# A minibinder against the strands of a DUF3126 protein

A phenylalanine stands out from one strand of the target, a DUF3126 family protein from Hyphomicrobiales, offering an aromatic surface among charged neighbors. The 66-residue minibinder examined here meets this ring and its surroundings with its own strands and loops. All structures and binding effects described are computed predictions, and none is an experimental finding.

Target sequence: MQQARQINRLRRRVLKPEEIRKLEAYLKRTFNQSMVVKARPKKDESAEVYLGDEFLGVVFRDEEDGELSYNFSMAILDIDL

Starting binder: GPPLRKIFINAAMTREEIEAYVKAVKASPETEEADLDPAGPGKKAFLLEVYLKDGRILNILIRVID

Modelled complex:
């Protein structure tokens, strides 16, 4: 039971430094040169997205059906509108 | 293609609500494992990753509200 859970975590593709660099470059040219992508301390399939020093949300690596993509999720609350 | 196994959810909670929610998630018989970690600086947001026994993974980005 514990072994299977550890195997699942090890089988997940951790976001590589090269992927983080490419994601940051994409967000910079698509949105704003102040966009930053940072690896999380817990190194997993996700990274943090910032505008300057303002945390926006998380980008996740997705390869479930054999095609690689990335999902950027940002929580926009009614109170922020 | 196969079903999407990752589900992305946005939530807003007080710190007290987060504590209670994580306890409830960890106690659920449907939960294999749940991990709560800060997202961004100042502990103003958290990512709760819930691994369900049926193979689904919930990724819950929680904004802290005062």
């Amino acid at each position: 039971m514990q072994q299977a859970r550890q195997i699942n975590r090890l089988r997940r593709r951790v976001l590589k430094p090269e992927e983080i660099r490419k994601l940051e470059a994409y967000l910079k040219r698509t949105f704003n040169q102040s966009m930053v992508v940072k690896a999380r301390p817990k190194k997993d399939e996700s990274a943090e997205v910032y505008l300057g020093d303002e945390f926006l949300g998380v980008v996740f690596r997705d390869e479930e059906d054999g095609e690689l993509s990335y999902n950027f999720s940002m929580a926009i609350l009614d109170i922020d509108l | 293609g196969p079903p999407l196994r990752k589900i992305f959810i946005n939530a807003a909670m007080t710190r007290e609500e987060i504590e209670a929610y994580v306890k409830a998630v960890k106690a659920s018989p449907e939960t294999e494992e749940a991990d709560l970690d800060p997202a961004g600086p100042g502990k103003k947001a958290f990512l709760l990753e819930v691994y369900l026994k049926d193979g689904r993974i919930l990724n819950i980005l929680i904004r802290v509200i005062d």

The ring is target Phe60. Each candidate is made from the working design, the best sequence up to that point.

## Gly40Glu

Binder Gly40 lies in a loop and hydrogen-bonds through its backbone to target Glu48. Judged against the working design, Gly40Glu confers diminished predicted binding and is set aside. The candidate cannot be placed reliably on the target. A carboxylate near Glu48 may be repelled, or the loop may need a conformation that only glycine adopts easily.

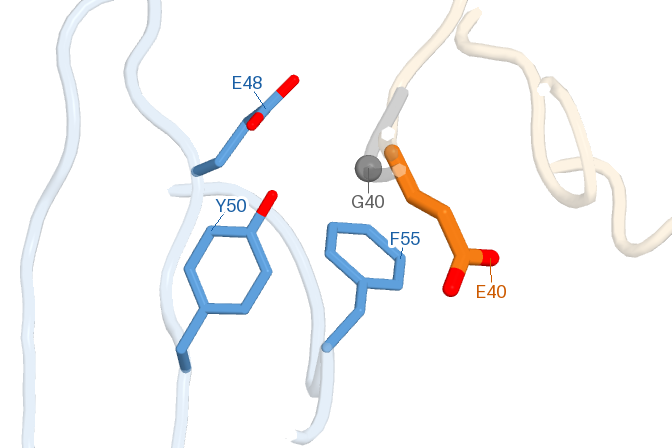
Gly40Glu, with the old residue in gray, the new side chain in orange, and target Glu48, Tyr50 and Phe55 in blue. These views use one predicted model apiece and draw its polar contacts as dashes; the text goes by what most predictions agree on, which may be fewer bonds.

## Phe8Tyr

Binder Phe8, on the first strand, rests against target Phe60. The computed verdict on Phe8Tyr is a greatly improved binder, which becomes the working design. Tyrosine keeps the Phe60 contact, also meets target Asn71, and hydrogen-bonds to target Asp62. The gain probably comes from adding a hydroxyl within reach of a carboxylate while preserving the aromatic packing.

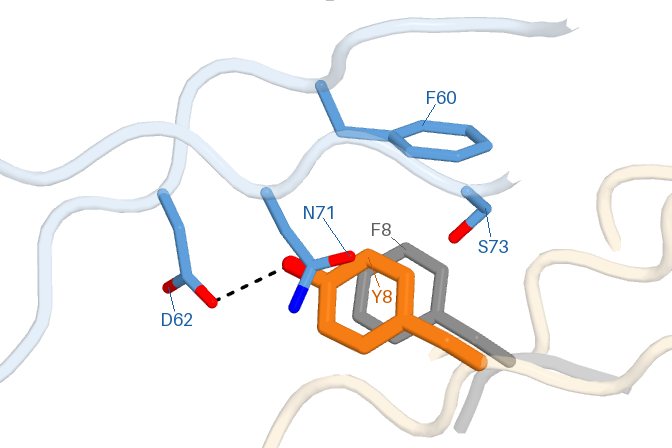
Phe8Tyr with target Phe60, Asp62, Asn71 and Ser73.

## Pro3Lys and Gly40Asn

Both mutations fall in binder loops, where Pro3 has no lasting target contact and the Gly40 backbone bonds to target Glu48. Following Pro3Lys and Gly40Asn, the complex is predicted to be much less stable, and neither is kept. No dependable arrangement emerges. Suspicion falls on the glycine because it sits at the interface, but the effects cannot be separated.

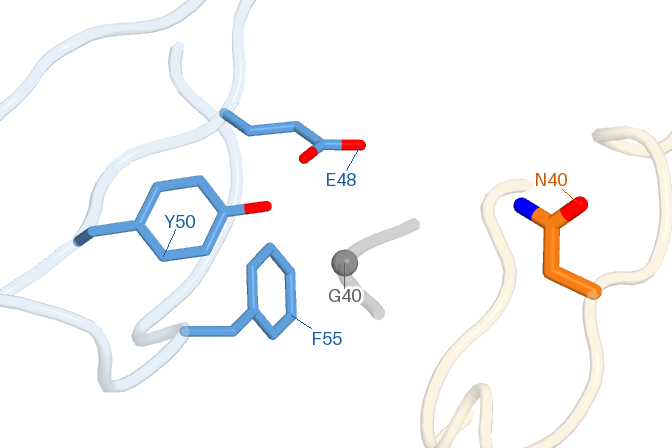
Gly40Asn, superimposed on the earlier design's placement, with target Glu48, Tyr50 and Phe55.

## Lys6Asn and Ala39Phe

Binder Lys6, on the first strand, forms a salt bridge with target Glu45 and bonds to the backbone of target Arg61. The binder's loop residue Ala39 grazes target Glu48, Phe55 and Val58. Against the working design, Lys6Asn with Ala39Phe confers sharply diminished predicted binding and is dropped. The binding geometry is uncertain. Asparagine may be too short to replace lysine, phenylalanine too bulky for the loop's niche, or both.

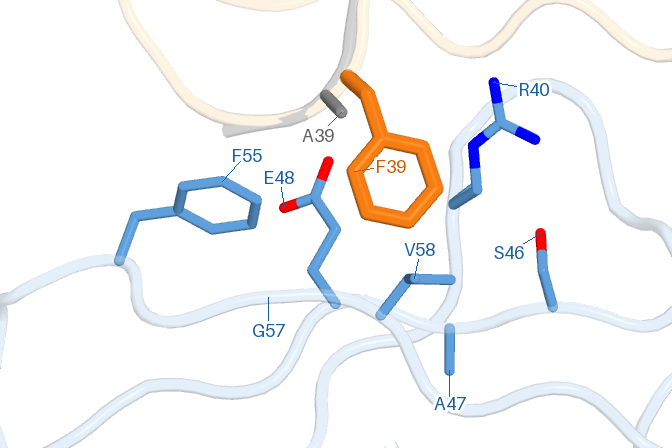
Ala39Phe among target residues including Arg40, Glu48, Phe55 and Val58.

## Asn10Tyr and Gly40Ser

This candidate replaces binder Asn10, a first-strand residue lying against target Ala75, and Gly40, the partner of target Glu48. The predicted verdict is a severely impaired binder, so the working design stands. The new contacts cannot be assigned. Either mutation could be responsible, although every candidate lacking Gly40 so far fares worse, suggesting little tolerance for a side chain there.

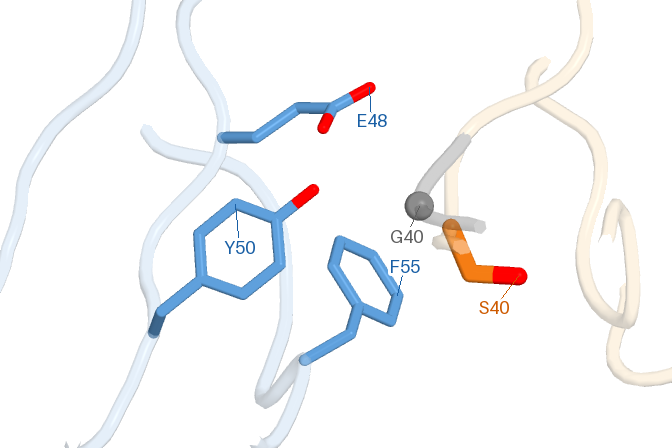
Gly40Ser, superimposed on the earlier design's placement, with target Glu48, Tyr50 and Phe55.

## Arg63Glu

Binder Arg63, on the fourth strand, lies along target Ala75 and Leu77, hydrogen-bonds to the Ala75 backbone and forms a salt bridge with target Asp80. Following Arg63Glu, the modelled complex is far less stable, and arginine stays. The candidate has no trustworthy docked structure. Charge reversal plausibly turns attraction to Asp80 into repulsion while removing a hydrogen-bond donor.

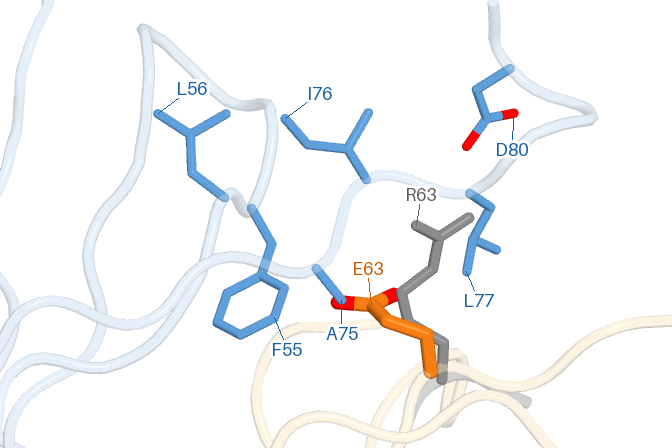
Arg63Glu near target residues including Ala75, Leu77 and Asp80.

## Asn59Met

Binder Asn59, also on the fourth strand, touches target Phe60. Compared with the working design, Asn59Met weakens predicted binding and is not retained. Methionine still touches Phe60, so the contacts do not explain the loss. A more hydrophobic neighbor for an aromatic ring is not automatically a better one.

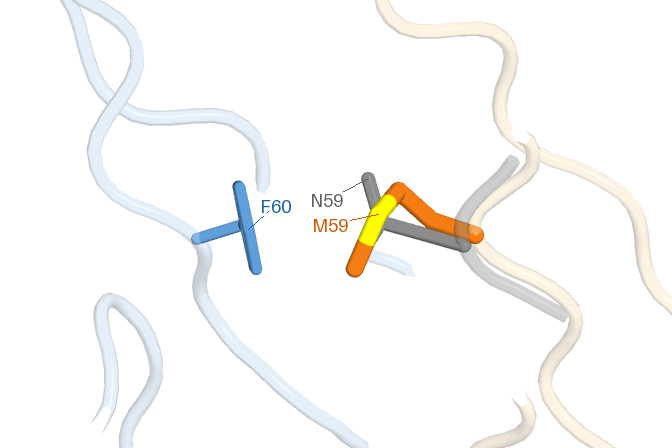
Asn59Met beside target Phe60.

## Asn10Met and Leu47Pro

Binder Asn10 meets target Ala75, while binder Leu47, on the third strand, leans on target Arg40 and Phe60. For Asn10Met with Leu47Pro, the computed verdict is a heavily impaired binder, and both are discarded. Its position on the target is unresolved. Proline lacks a backbone amide hydrogen and may disrupt the strand, though methionine could also contribute.

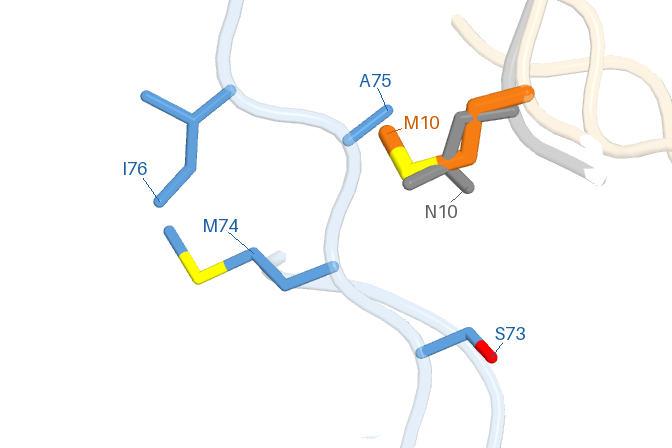
Asn10Met, superimposed on the earlier design's placement, with target Ser73, Met74, Ala75 and Ile76.

## Arg5Ser and Arg63Lys

Binder Arg5, in a loop, only brushes target Glu64, whereas binder Arg63 engages target Ala75, Leu77 and Asp80. Following Arg5Ser and Arg63Lys, the complex is expected to be less stable, and both arginines remain. Serine still brushes Glu64, and lysine reproduces arginine's packing, hydrogen bond and salt bridge. The contacts reveal neither the cause nor the mutation responsible.

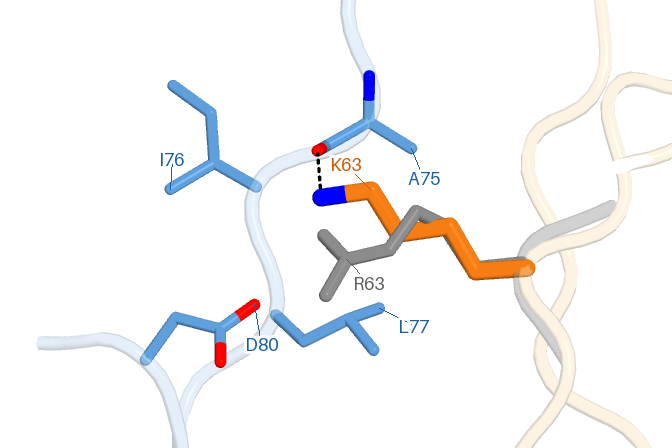
Arg63Lys with target Ala75, Ile76, Leu77 and Asp80.

## Ala39Val and Glu49Thr

Binder Ala39 makes only glancing contact with the target, and binder Glu49, on the third strand, sits near the like charge of target Asp44. Judged against the working design, Ala39Val with Glu49Thr confers improved predicted binding, and both are carried forward.

Valine nestles against target Arg40, Glu48, Phe55 and Val58, while threonine has no steady partner. Target Arg40 loses its contacts with binder Pro38 and Leu47. Fuller packing, relief of repulsion, or both may account for the gain.

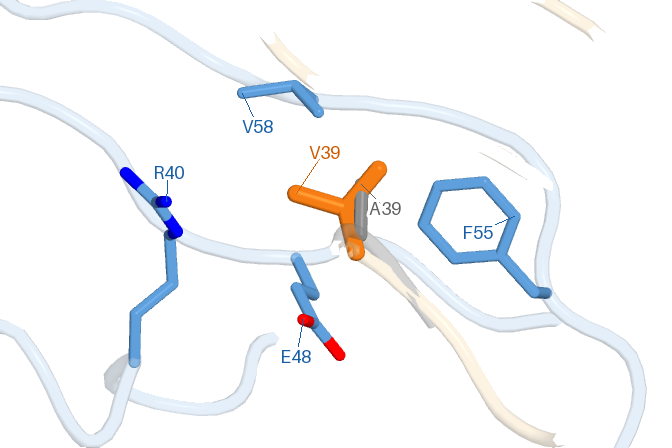
Ala39Val with target Arg40, Glu48, Phe55 and Val58.

## Arg63His

Binder Arg63 combines packing with polar bonds to target Asp80 and the Ala75 backbone. The predicted verdict on Arg63His is a greatly impaired binder, which is set aside. Histidine still touches target Ala75 and Leu77 but makes neither polar bond, probably because it is shorter and mostly uncharged. Binder Ala12 also leaves Leu77, while binder Leu61 reaches target Val58.

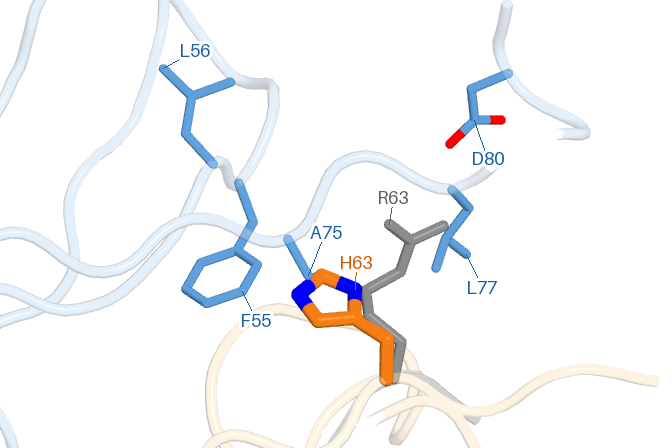
Arg63His near target residues including Ala75, Leu77 and Asp80.

## Leu61Met

Binder Leu61, on the fourth strand, sits against target Ser73. Following Leu61Met, the modelled complex is much less stable, so leucine is kept. Methionine meets target Gly57 and Val58 instead. Binder Tyr8 gains a hydrogen bond to target Asn71, and binder Arg5 loses a backbone bond to target Glu64. Branched leucine may fit better, but these shifts hardly explain so large a loss.

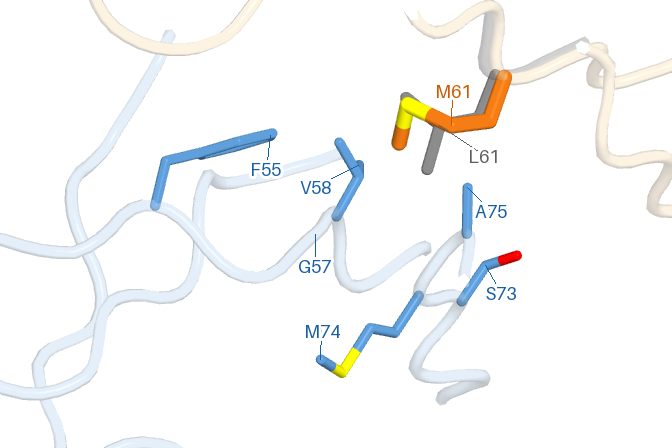
Leu61Met among target residues including Gly57, Val58 and Ser73.

## Val39Leu

Binder Val39 fits among target Arg40, Glu48, Phe55 and Val58. Relative to the working design, Val39Leu diminishes predicted binding and is dropped. Leucine keeps these contacts except Glu48, and binder Pro41 comes away from Phe55. The longer side chain may displace the loop, suggesting that room here is limited.

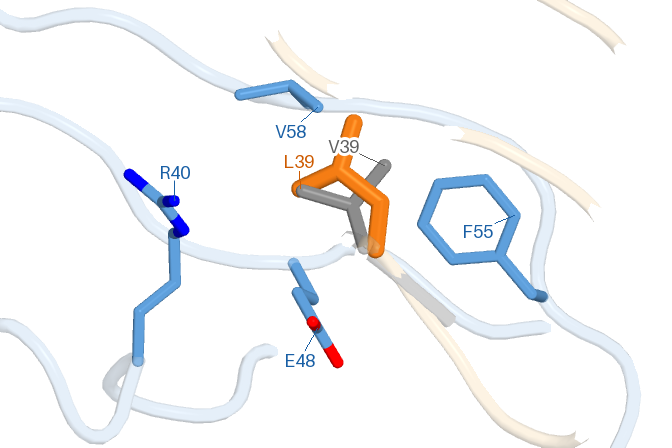
Val39Leu with target Arg40, Glu48, Phe55 and Val58.

## Leu47Asn

Binder Leu47 presents a hydrocarbon surface to target Phe60. The computed verdict on Leu47Asn is an impaired binder, and leucine stays. Asparagine still touches the ring, but its polar amide probably covers it less well. Binder Asp35 also loses a salt bridge to target Lys42, while binder Tyr51 and Leu61 pick up target Leu10 and Met74, respectively.

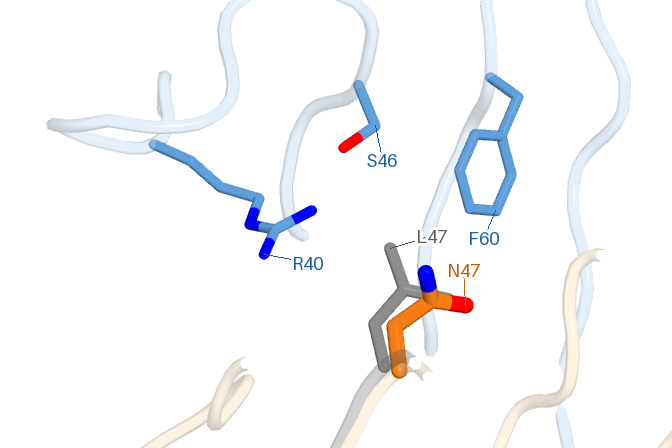
Leu47Asn with target Arg40, Ser46 and Phe60.

## Tyr8Arg

Binder Tyr8 contacts target Phe60 and Asn71 and hydrogen-bonds to target Asp62. Following Tyr8Arg, the complex is predicted to be far less stable, and tyrosine is retained. Arginine reaches the same partners, even forming a salt bridge with Asp62. However, binder Arg5, Lys6 and Leu61 lose their respective interactions with target Glu64, Arg61 and Ser73. A rigid ring may seat the binder in a way a flexible chain cannot.

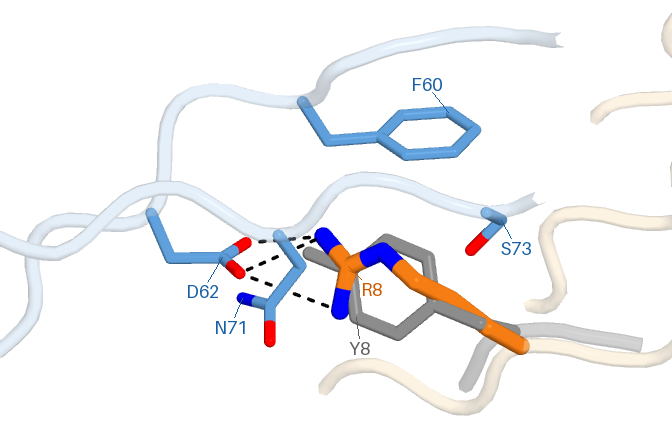
Tyr8Arg with target Phe60, Asp62, Asn71 and Ser73.

## Asn10Tyr

Binder Asn10, which lies against target Ala75, is now mutated alone. Judged against the working design, Asn10Tyr confers greatly diminished predicted binding and is not kept. Tyrosine touches and hydrogen-bonds to target Ser73, while binder Leu61 loses that residue and binder Tyr8 loses target Asn71. The large ring appears to gain its contacts at its neighbors' expense.

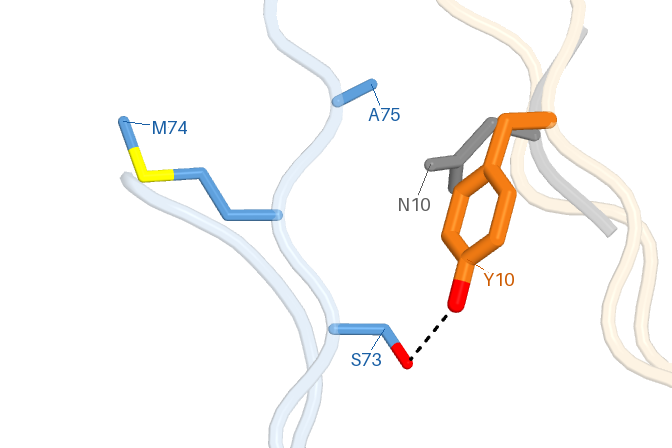
Asn10Tyr with target Ser73, Met74 and Ala75.

## Lys6Gln

In the working design, binder Lys6 hydrogen-bonds to the backbone of target Arg61, without its earlier salt bridge. The predicted verdict on Lys6Gln is an improved binder, and the mutation is adopted.

Glutamine preserves the bond and also lies against target Arg13, which gains a hydrogen bond with binder Tyr51. Binder Asp37 switches its salt bridge from target Lys42 to Lys43, and binder Arg5 loses its backbone bond to target Glu64. A long, neutral donor probably accommodates Arg13 better than a positive charge does.

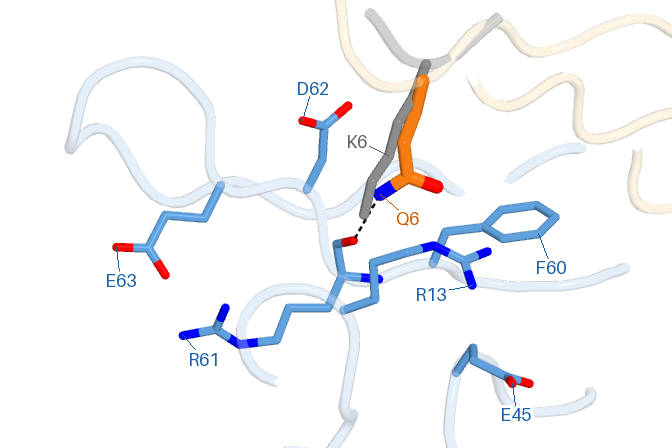
Lys6Gln among target residues including Arg13, Glu45 and Arg61.

## Arg63Phe

Binder Arg63 spans target Ala75 and Leu77 and pairs with target Asp80. Following Arg63Phe, the modelled complex is less stable, and arginine remains. The ring touches target Phe55, Ala75 and Leu77 but forms neither the salt bridge nor the backbone hydrogen bond. Binder Ala12 loses Leu77, and binder Leu61 loses Ala75. Hydrophobic packing may partly compensate, which would fit a smaller penalty than histidine's.

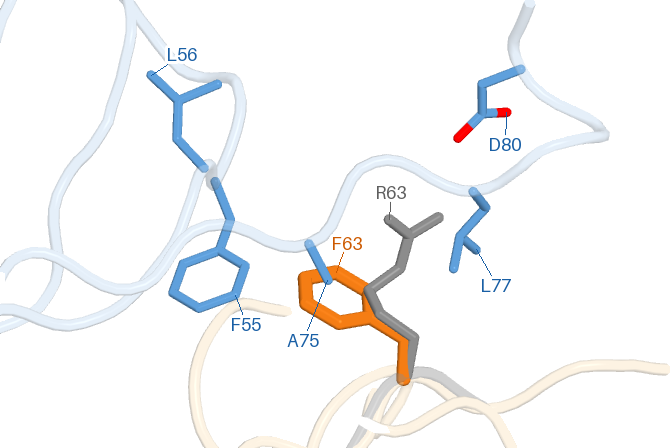
Arg63Phe near target residues including Phe55, Ala75, Leu77 and Asp80.

## What the target asks of a binder

The best design of the series carries Lys6Gln, Phe8Tyr, Ala39Val and Glu49Thr. It is predicted to bind far better than the start, with a confidently modelled interface.

Final binder: GPPLRQIYINAAMTREEIEAYVKAVKASPETEEADLDPVGPGKKAFLLTVYLKDGRILNILIRVID

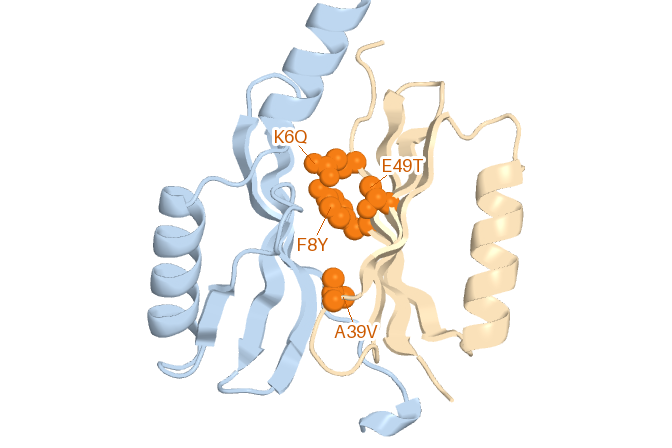
The whole final complex, with the target in pale blue, the binder in pale orange, and side chains that differ from the start as orange spheres.

Around target Phe60, the predictions favor an aromatic ring at binder position 8 with a hydroxyl for target Asp62, supported by binder Leu47 and Asn59. At position 6 they favor glutamine, a neutral donor that reaches the target's Arg61 backbone and sits beside its Arg13.

Near target Ala75, Leu77 and Asp80, they favor arginine at binder position 63, which supplies packing, hydrogen bonding and charge together. Compact Asn10 and branched Leu61 complete that side of the binder. Beside target Glu48 and Phe55, the preferred binder loop has valine at 39 and glycine at 40, although valine's advantage over alanine is seen only together with neutral Thr49.

The predictions argue against replacing binder Gly40, exceeding valine's size at 39, placing a bulky ring at 10, making 47 polar, or removing the positive charge at 63. They also disfavor flexible substitutes, whether methionine at 59 or 61 or arginine at 8, even when these keep or add contacts.